# Substitutions in a minibinder against a TonB-dependent receptor

The target is a TonB-dependent receptor from Pseudomonadota.

Target sequence: MTVADPDNAGYYIQSGQQRARGLEMDMVWEPSLAFSLLANYAHTDTRDDGTSPGDRVARGPDNSGRIAARYRILSGPAQGLGVGAGVTAVSPRELTLPNTIALPGYAVFDAQASYDVGRFTLGLSLVNLTGRKAWDPSSYMGYPVVAPNQPRSTYVTLKMDLK

Starting binder sequence: DKGNNYLIIRYWDDDIGIRLTIILDPEGTFTFFIRSKSPELKRDYKRRSPELVKKANEITGEKFRYKIYLAKGPGEYELVEEKNN

Predicted structure:
């Protein structure tokens, strides 16, 4: 039996980066049709061999992760209702090389609900539920810059199951 | 009742030259992908992989199967050991 190359099979591609050393974990746990839990974690240790030896490469947190859970009601008067929540967190990050400016770590929360009615599914998603305002490192033409994280957002969706 | 349960662990260290991917799939099989230029590291990690599965069985009470692949080149792996129930 042949297996897909793990570097290209979608299990690994989410990190996509070459780094000096690190550890990544991805887990999905669905003990029943009603409940699912997703967790992932990444730790990386990169370093600059040039201008600022010993400093971390800018823009990347050393640690990041997410935990999310979803529960769907399978029977009774609320059958078809699903709810979920998650938290995404990152450790402090360096904006510059040499490391003279650091961005603090943060955590943001999200929540969702859905309801199945016949062939339709109505959904509601809240991203950055607490409205935490933070800055993420970015770059433009090789210059370090910062960008705001996603603000609190609400999404409403409608899906029809066409079979 | 089997859901979409899986666990993926990736480890790498470019200084010692190792890359390891461990996948536990929903059918209860651990798959180990071991890549290193060092024959000693390949041998060591190949030897330790079944021990990890044995420990996992002790902790969970399960009887996990396993497959061990060693890298043959860029993007290529060869199955070198497996245990089926």
């Amino acid at each position: 039996m042949t297996v897909a190359d793990p570097d290209n099979a979608g299990y690994y591609i989410q990190s996509g980066q070459q780094r000096a050393r690190g550890l990544e974990m991805d887990m999905v746990w669905e003990p029943s049709l009603a409940f699912s839990l997703l967790a992932n974690y990444a730790h990386t240790d990169t370093r600059d061999d040039g201008t600022s030896p010993g400093d971390r490469v800018a823009r990347g947190p050393d640690n990041s992760g997410r935990i999310a859970a979803r529960y769907r009601i399978l029977s009774g008067p609320a059958q078809g209702l699903g709810v979920g929540a998650g938290v995404t967190a990152v450790s402090p990050r360096e904006l510059t090389l040499p490391n003279t400016i650091a961005l603090p770590g943060y955590a943001v929360f999200d929540a969702q609900a859905s309801y199945d009615v016949g062939r339709f599914t109505l959904g509601l998603s809240l991203v950055n539920l607490t409205g935490r305002k933070a800055w993420d490192p970015s770059s433009y033409m090789g210059y370090p810059v910062v960008a705001p994280n996603q603000p609190r957002s609400t999404y409403v969706t409608l899906k029809m199951d066409l079979k | 009742d089997k859901g979409n349960n899986y666990l993926i662990i990736r480890y790498w260290d470019d200084d010692i030259g190792i890359r390891l991917t461990i996948i536990l799939d929903p059918e209860g099989t651990f798959t180990f992908f071991i890549r290193s230029k060092s024959p000693e590291l390949k041998r060591d990690y190949k030897r330790r992989s079944p021990e990890l599965v044995k420990k996992a069985n002790e902790i969970t009470g399960e009887k996990f199967r396993y497959k061990i692949y060693l890298a043959k080149g860029p993007g290529e792996y060869e199955l070198v050991e497996e245990k089926n129930n």

All structures and binding effects described here are computed, and none has been measured.

## The first strand and neighbouring sheet

The first candidate carries I8V and K67L, and ranks about level with the starting design, which remains the reference. Binder position 8, in strand 1, forms a backbone hydrogen bond with target D26 whether it holds isoleucine or the smaller valine. Position 67, in strand 4, has no stable target contact with either side chain.

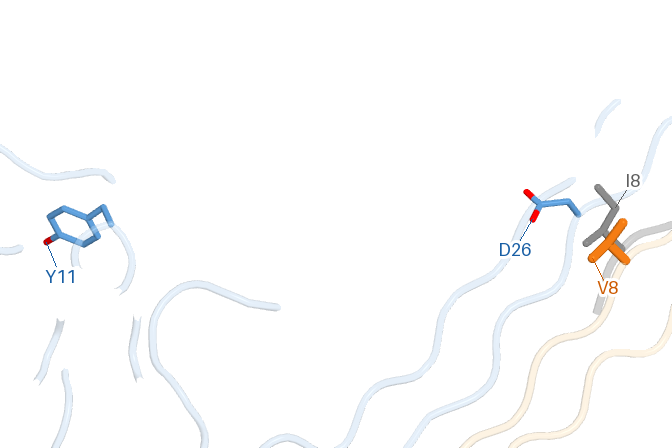
Binder I8V near target Y11 and D26, with the old side chain in gray, the new one in orange and target residues in blue. Throughout, dashed lines are the polar contacts of just the one model drawn; only those that persist from model to model count as bonds in the text.

N5L, early in strand 1, is expected to enhance affinity. The asparagine rests against target W29 and hydrogen-bonds to the backbone of target E30. Leucine gives up that bond but touches both M27 and W29. The pose shifts, binder N4 pairs backbone to backbone with E30, and binder Y6 loses its packing against target V28. Covering two hydrophobic side chains plausibly outweighs the lost polar contact. This candidate becomes the reference.

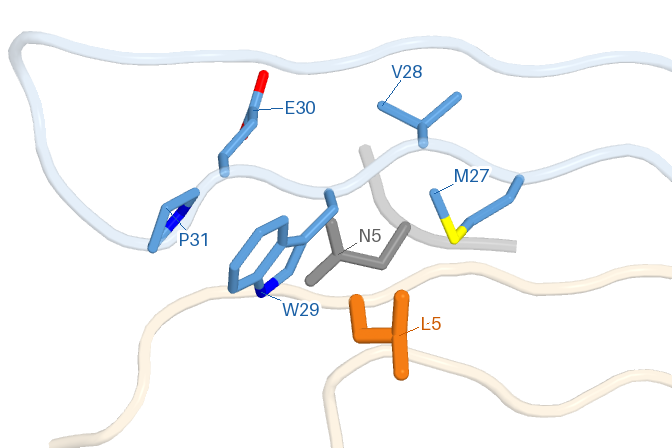
Binder N5L beside target M27, V28, W29, E30 and P31.

Together, T21I in strand 2 and F33I in strand 3 are predicted to be neutral. Both original residues lie against target P6. Isoleucine keeps that contact at position 21 but loses it at 33, so the aromatic ring appears dispensable in this pairing. Neither substitution is kept.

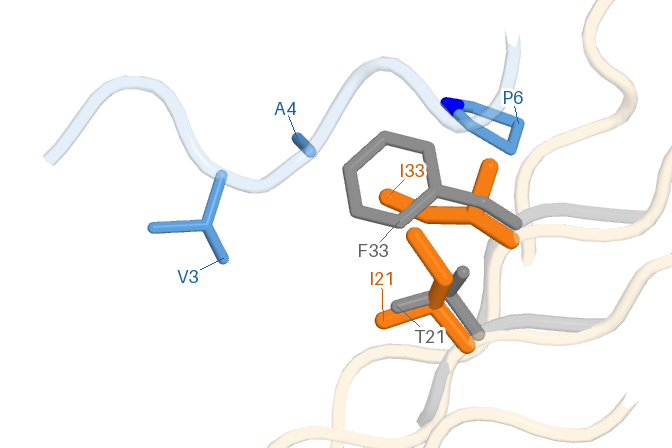
Binder T21I and F33I with target V3, A4 and P6.

The candidate with W12I, further along strand 1, ranks worse and is set aside. Tryptophan spreads across target Y12, R21, G22, L23 and E24, whereas isoleucine retains only the backbone hydrogen bond to G22. Because glycine has no side chain, it probably leaves a shallow space that a broad indole covers better than a compact, branched group. New polar contacts from binder D13, D14 and G75 do not compensate.

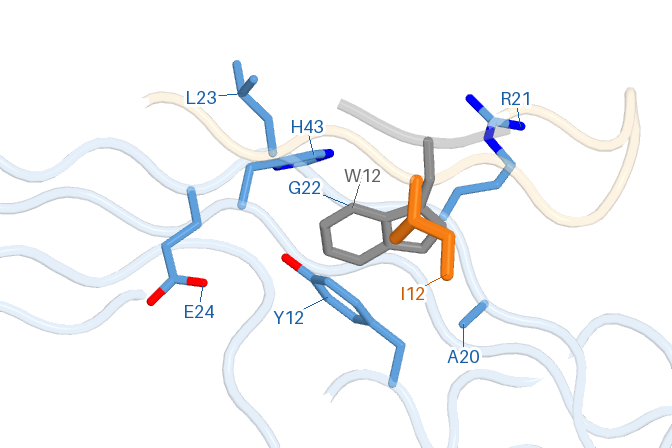
Binder W12I among target Y12, A20, R21, G22, L23, E24 and H43.

Combining Y6F in strand 1 with R19Q in strand 2 leaves the ranking essentially unchanged. Binder position 6 keeps its backbone pairing with target V28, which does not need the tyrosine hydroxyl. Position 19 exchanges a glancing contact with target I13 for a hydrogen bond to target Y12, and binder D14 gains one to the backbone of target A20. These bonds bring no evident advantage, and the reference stands.

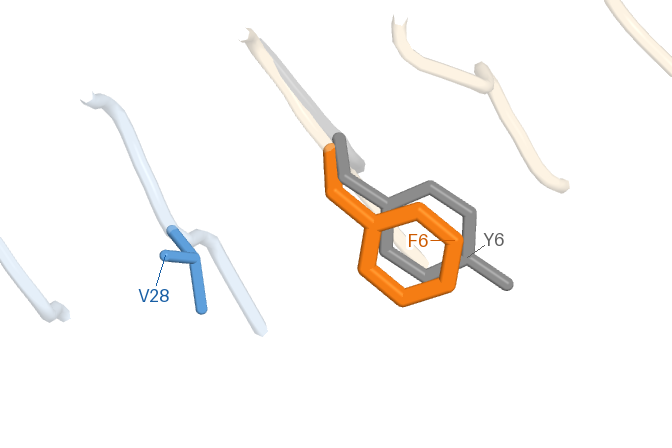
Binder Y6F next to target V28.

L5S, in strand 1, is predicted to be deleterious. Serine behaves much like the original asparagine: it touches target W29 and bonds to the E30 backbone, but misses M27. The contacts of binder N4 and Y6 also revert to their starting pattern. Two small polar residues now rank below leucine, supporting the inference that this site favors hydrophobic coverage of M27 and W29. Leucine stays.

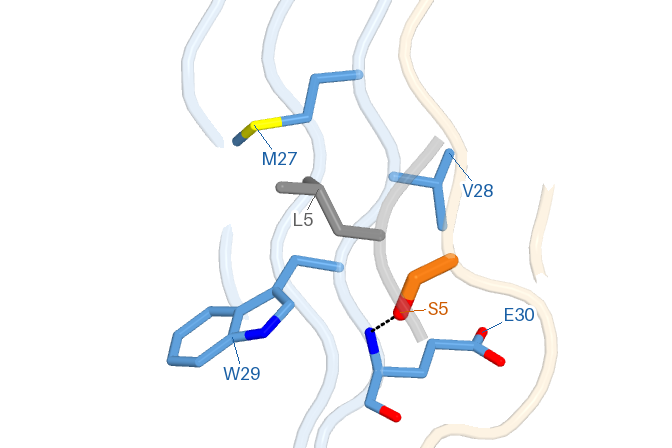
Binder L5S with target M27, V28, W29 and E30.

With I9W and W12V, both in strand 1, the candidate ranks far worse and is dropped. In the reference, binder I9 touches target M25 and W12 covers the surface around target G22. The variant cannot be placed reliably on the target, so its contacts are unknown. Loss of the indole at 12 is a likely contributor, given W12I, but added bulk at 9 may also matter.

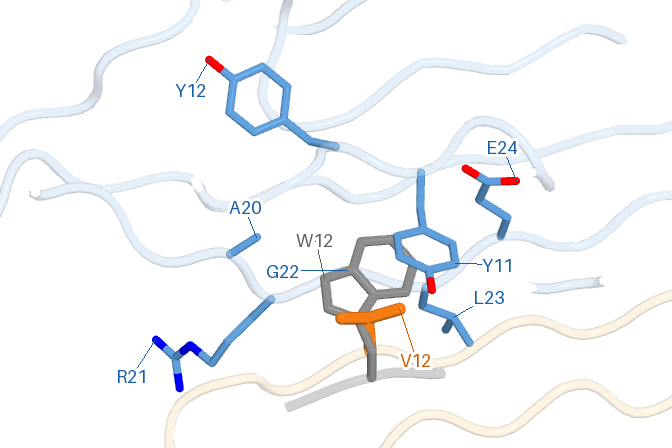
Binder W12V with target Y11, Y12 and A20 through E24.

I9L in strand 1, paired with E58K in the helix, is expected to have little effect on affinity. Leucine maintains contact with target M25 and also reaches L23, while binder Y77 gains contact with target P6. Position 58 has no persistent target contact with either charge. The nonpolar patch seems to accept leucine without rewarding the extra contact, and the reference is retained.

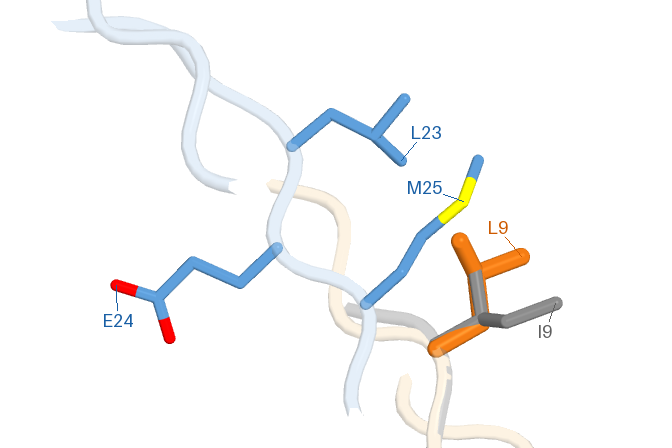
Binder I9L beside target L23, E24 and M25.

## The target's N-terminal segment and the binder's loops

The combination of K2R in the N-terminal loop and I8K in strand 1 ranks better. Binder position 2 only grazes target P31, before and after. K8 preserves the backbone bond to target D26 and adds a salt bridge to target D7, which isoleucine cannot make. Binder T21 now hydrogen-bonds to D7 as well, Y69 meets target V3, and G75 pairs with the backbone of target D5, although I9 loses contact with target M25. Closer engagement of this acidic target loop is a plausible explanation, but neither substitution is tested alone. Both enter the reference.

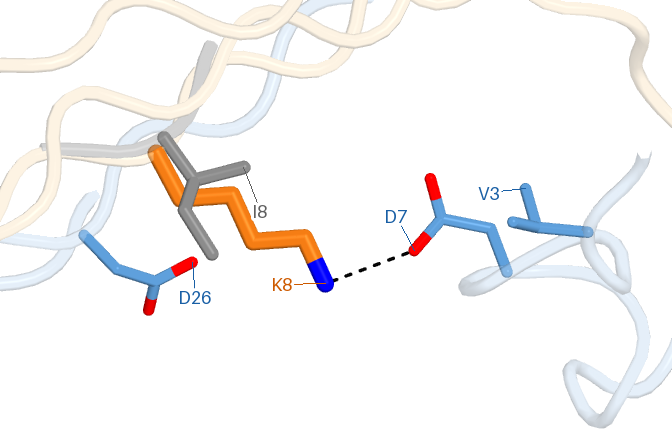
Binder I8K with target V3, D7 and D26.

Y77D and E78D, in strand 5, are jointly predicted to be neutral and are not adopted. Binder Y77 pairs with the backbone of target V3 and lies against D5 and P6, while E78 brushes target M1 and T2. Neither aspartate holds a stable contact. The links from binder K8 and T21 to target D7 also disappear, as does that from F33 to target P6. The contacts do not explain the unchanged rank, which cautions against treating the K8 salt bridge as essential.

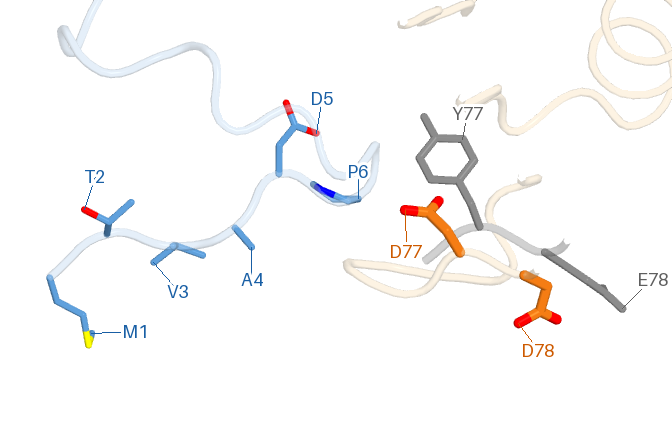
Binder Y77D and E78D alongside target M1 through P6.

D15N, in the loop after strand 1, ranks on a par with the reference. Replacing the carboxylate with an amide removes a salt bridge to target R19 and leaves no lasting contact. The ion pair may contribute little, as is common where water competes for both charges. The reference keeps aspartate.

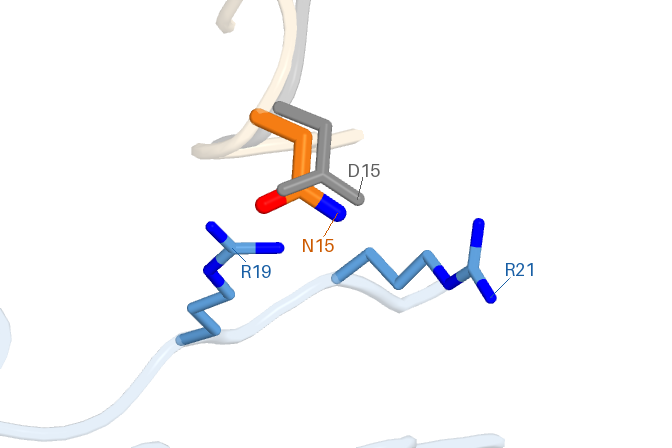
Binder D15N near target R19 and R21.

Introducing D13M at the end of strand 1 and L79P in strand 5 is expected to reduce affinity. Methionine lies against target R21, as aspartate does. Proline loses both the packing and the backbone hydrogen bond that leucine makes with target M1. The pose shifts, breaking contacts with target P6 and D7 while adding others with R21, L23 and M25. Proline lacks an amide hydrogen and suits strands poorly, making it the likelier cause, though its effect is not isolated. The pair is discarded.

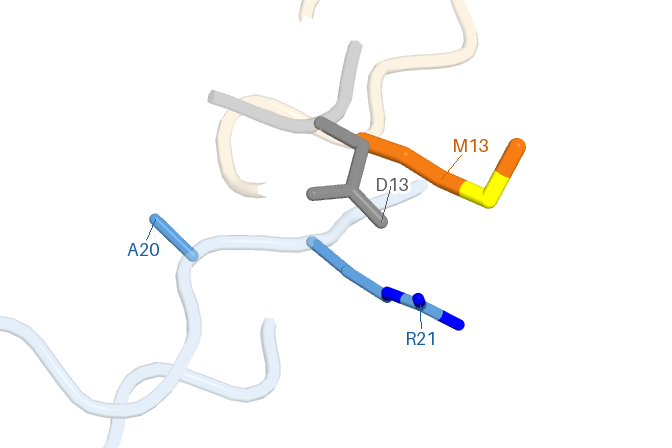
Binder D13M near target A20 and R21, with the old binder superimposed on the new pose.

For G75M, in the loop before strand 5, the predicted effect is neutral. The backbone hydrogen bond with target D5 persists, and the longer side chain finds no additional partner. Glycine remains in the reference.

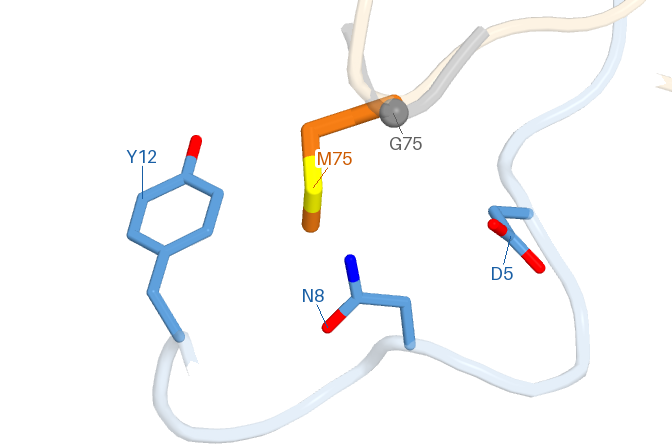
Binder G75M with target D5, N8 and Y12.

## The binder's N-terminus and adjoining strands

A candidate bearing G3R in the N-terminal loop and S49V in the helix ranks about the same as the reference, which is kept. Binder position 3 trades marginal contacts with target E30 and P31 for an equally marginal one with W29, and binder N4 gains packing against E30. Position 49 makes no consistent target contact in either form. Both sites appear peripheral.

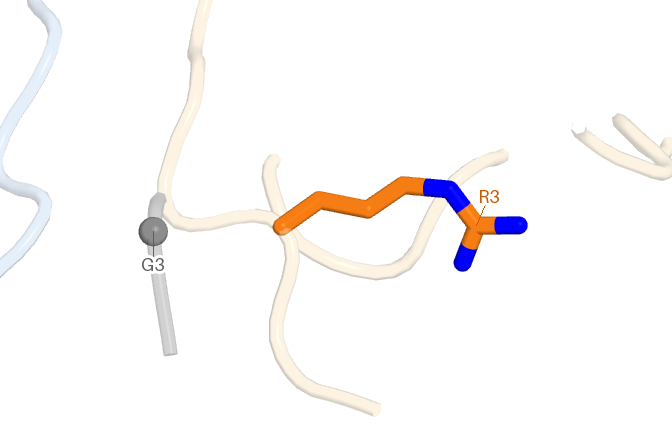
Binder G3R, with the old binder superimposed on the new pose and no target residue near enough to draw.

R2L in the N-terminal loop, together with T31N in strand 3, is predicted to be beneficial. Where arginine only skims target P31, L2 forms a hydrogen bond through its backbone to target W29. Position 31 has no stable target contact before or after. Leucine may help the terminus settle beside W29, or asparagine may act through the binder's fold, and the two effects cannot be separated. Both substitutions are carried forward.

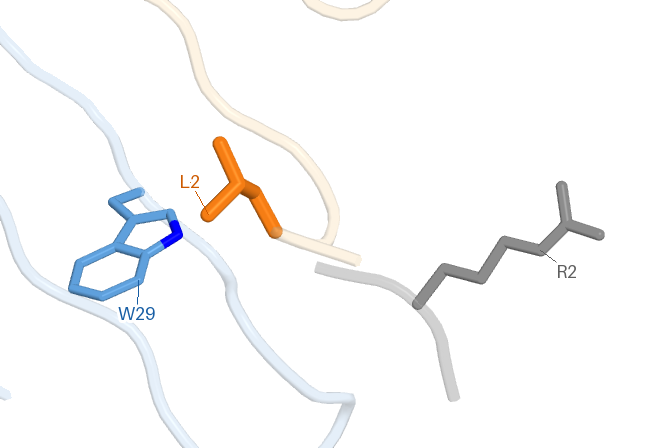
Binder R2L beside target W29, with the old binder superimposed on the new pose.

N4E, at the start of strand 1, is expected to leave affinity about where it is. The backbone pairing with target E30 survives, although the new carboxylate sits close to that residue's negative charge. Flexible, solvated side chains may soften the repulsion. Asparagine is retained.

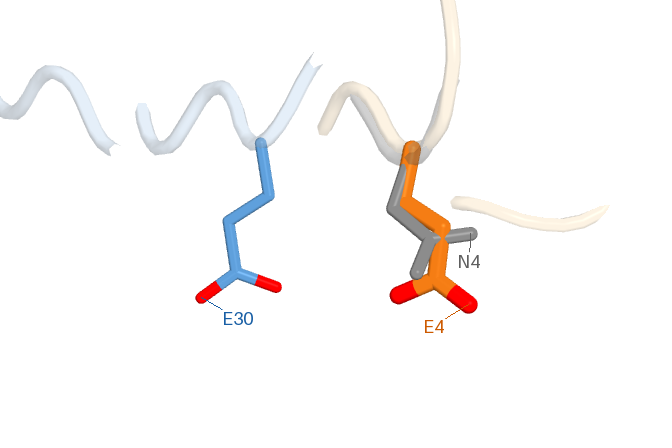
Binder N4E next to target E30.

I9Y in strand 1 and T21N in strand 2 produce no clear change in rank, and neither is adopted. Binder I9 touches target M25 in the current reference, and tyrosine extends this contact to L23, as leucine does. N21 preserves the hydrogen bond to target D7 and adds packing against P6. Again, a wider footprint brings no predicted gain.

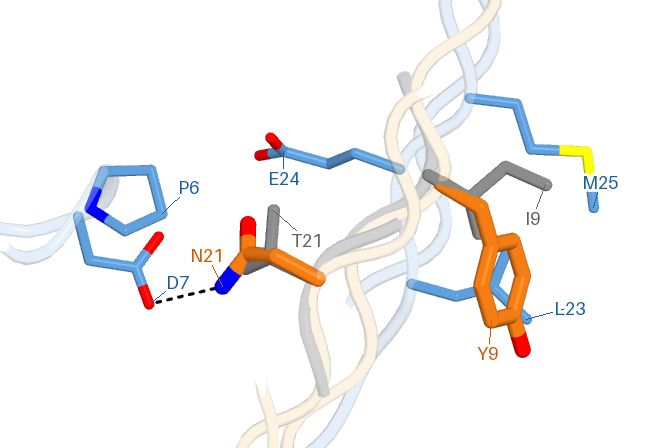
Binder I9Y and T21N with target P6, D7, L23, E24 and M25.

## The whole interface

The best design carries K2L, N5L, I8K and T31N relative to the starting binder, and ranks far better than it, with a confidently predicted interface.

Final binder sequence: DLGNLYLKIRYWDDDIGIRLTIILDPEGTFNFFIRSKSPELKRDYKRRSPELVKKANEITGEKFRYKIYLAKGPGEYELVEEKNN

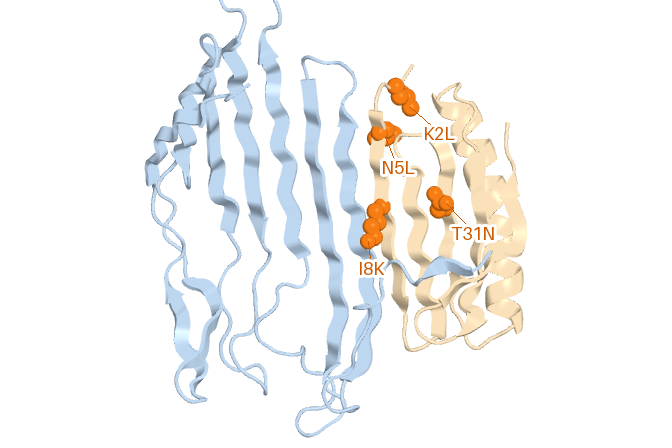
The final complex, with the target in pale blue, the binder in pale orange and side chains that differ from the start as orange spheres.

The predictions favor a binder that pairs with the target's strands through its backbone. Binder positions 4, 6, 8, 10, 12 and 14 bond with target E30, V28, D26, E24, G22 and A20, respectively. In a second stretch, positions 75, 77 and 79 pair with target D5, V3 and M1.

On this framework, the clearest preferences are a broad aromatic side chain, tryptophan, at position 12 over target G22, and a hydrophobic one, leucine, at position 5 against target M27 and W29. Lysine at 8 near target D7, leucine at 2, asparagine at 31 and a strand-compatible residue such as leucine at 79 are also favored, though each rests on paired substitutions. Position 9 accepts isoleucine, leucine or tyrosine against target M25, and the changes tried at 4, 15 and 75 make little difference.

The predictions argue against small polar residues at 5, compact branched residues at 12 and, less certainly, proline at 79. They favor preserving the strand pairing and covering the surfaces around target G22, M27 and W29 over simply adding contacts elsewhere.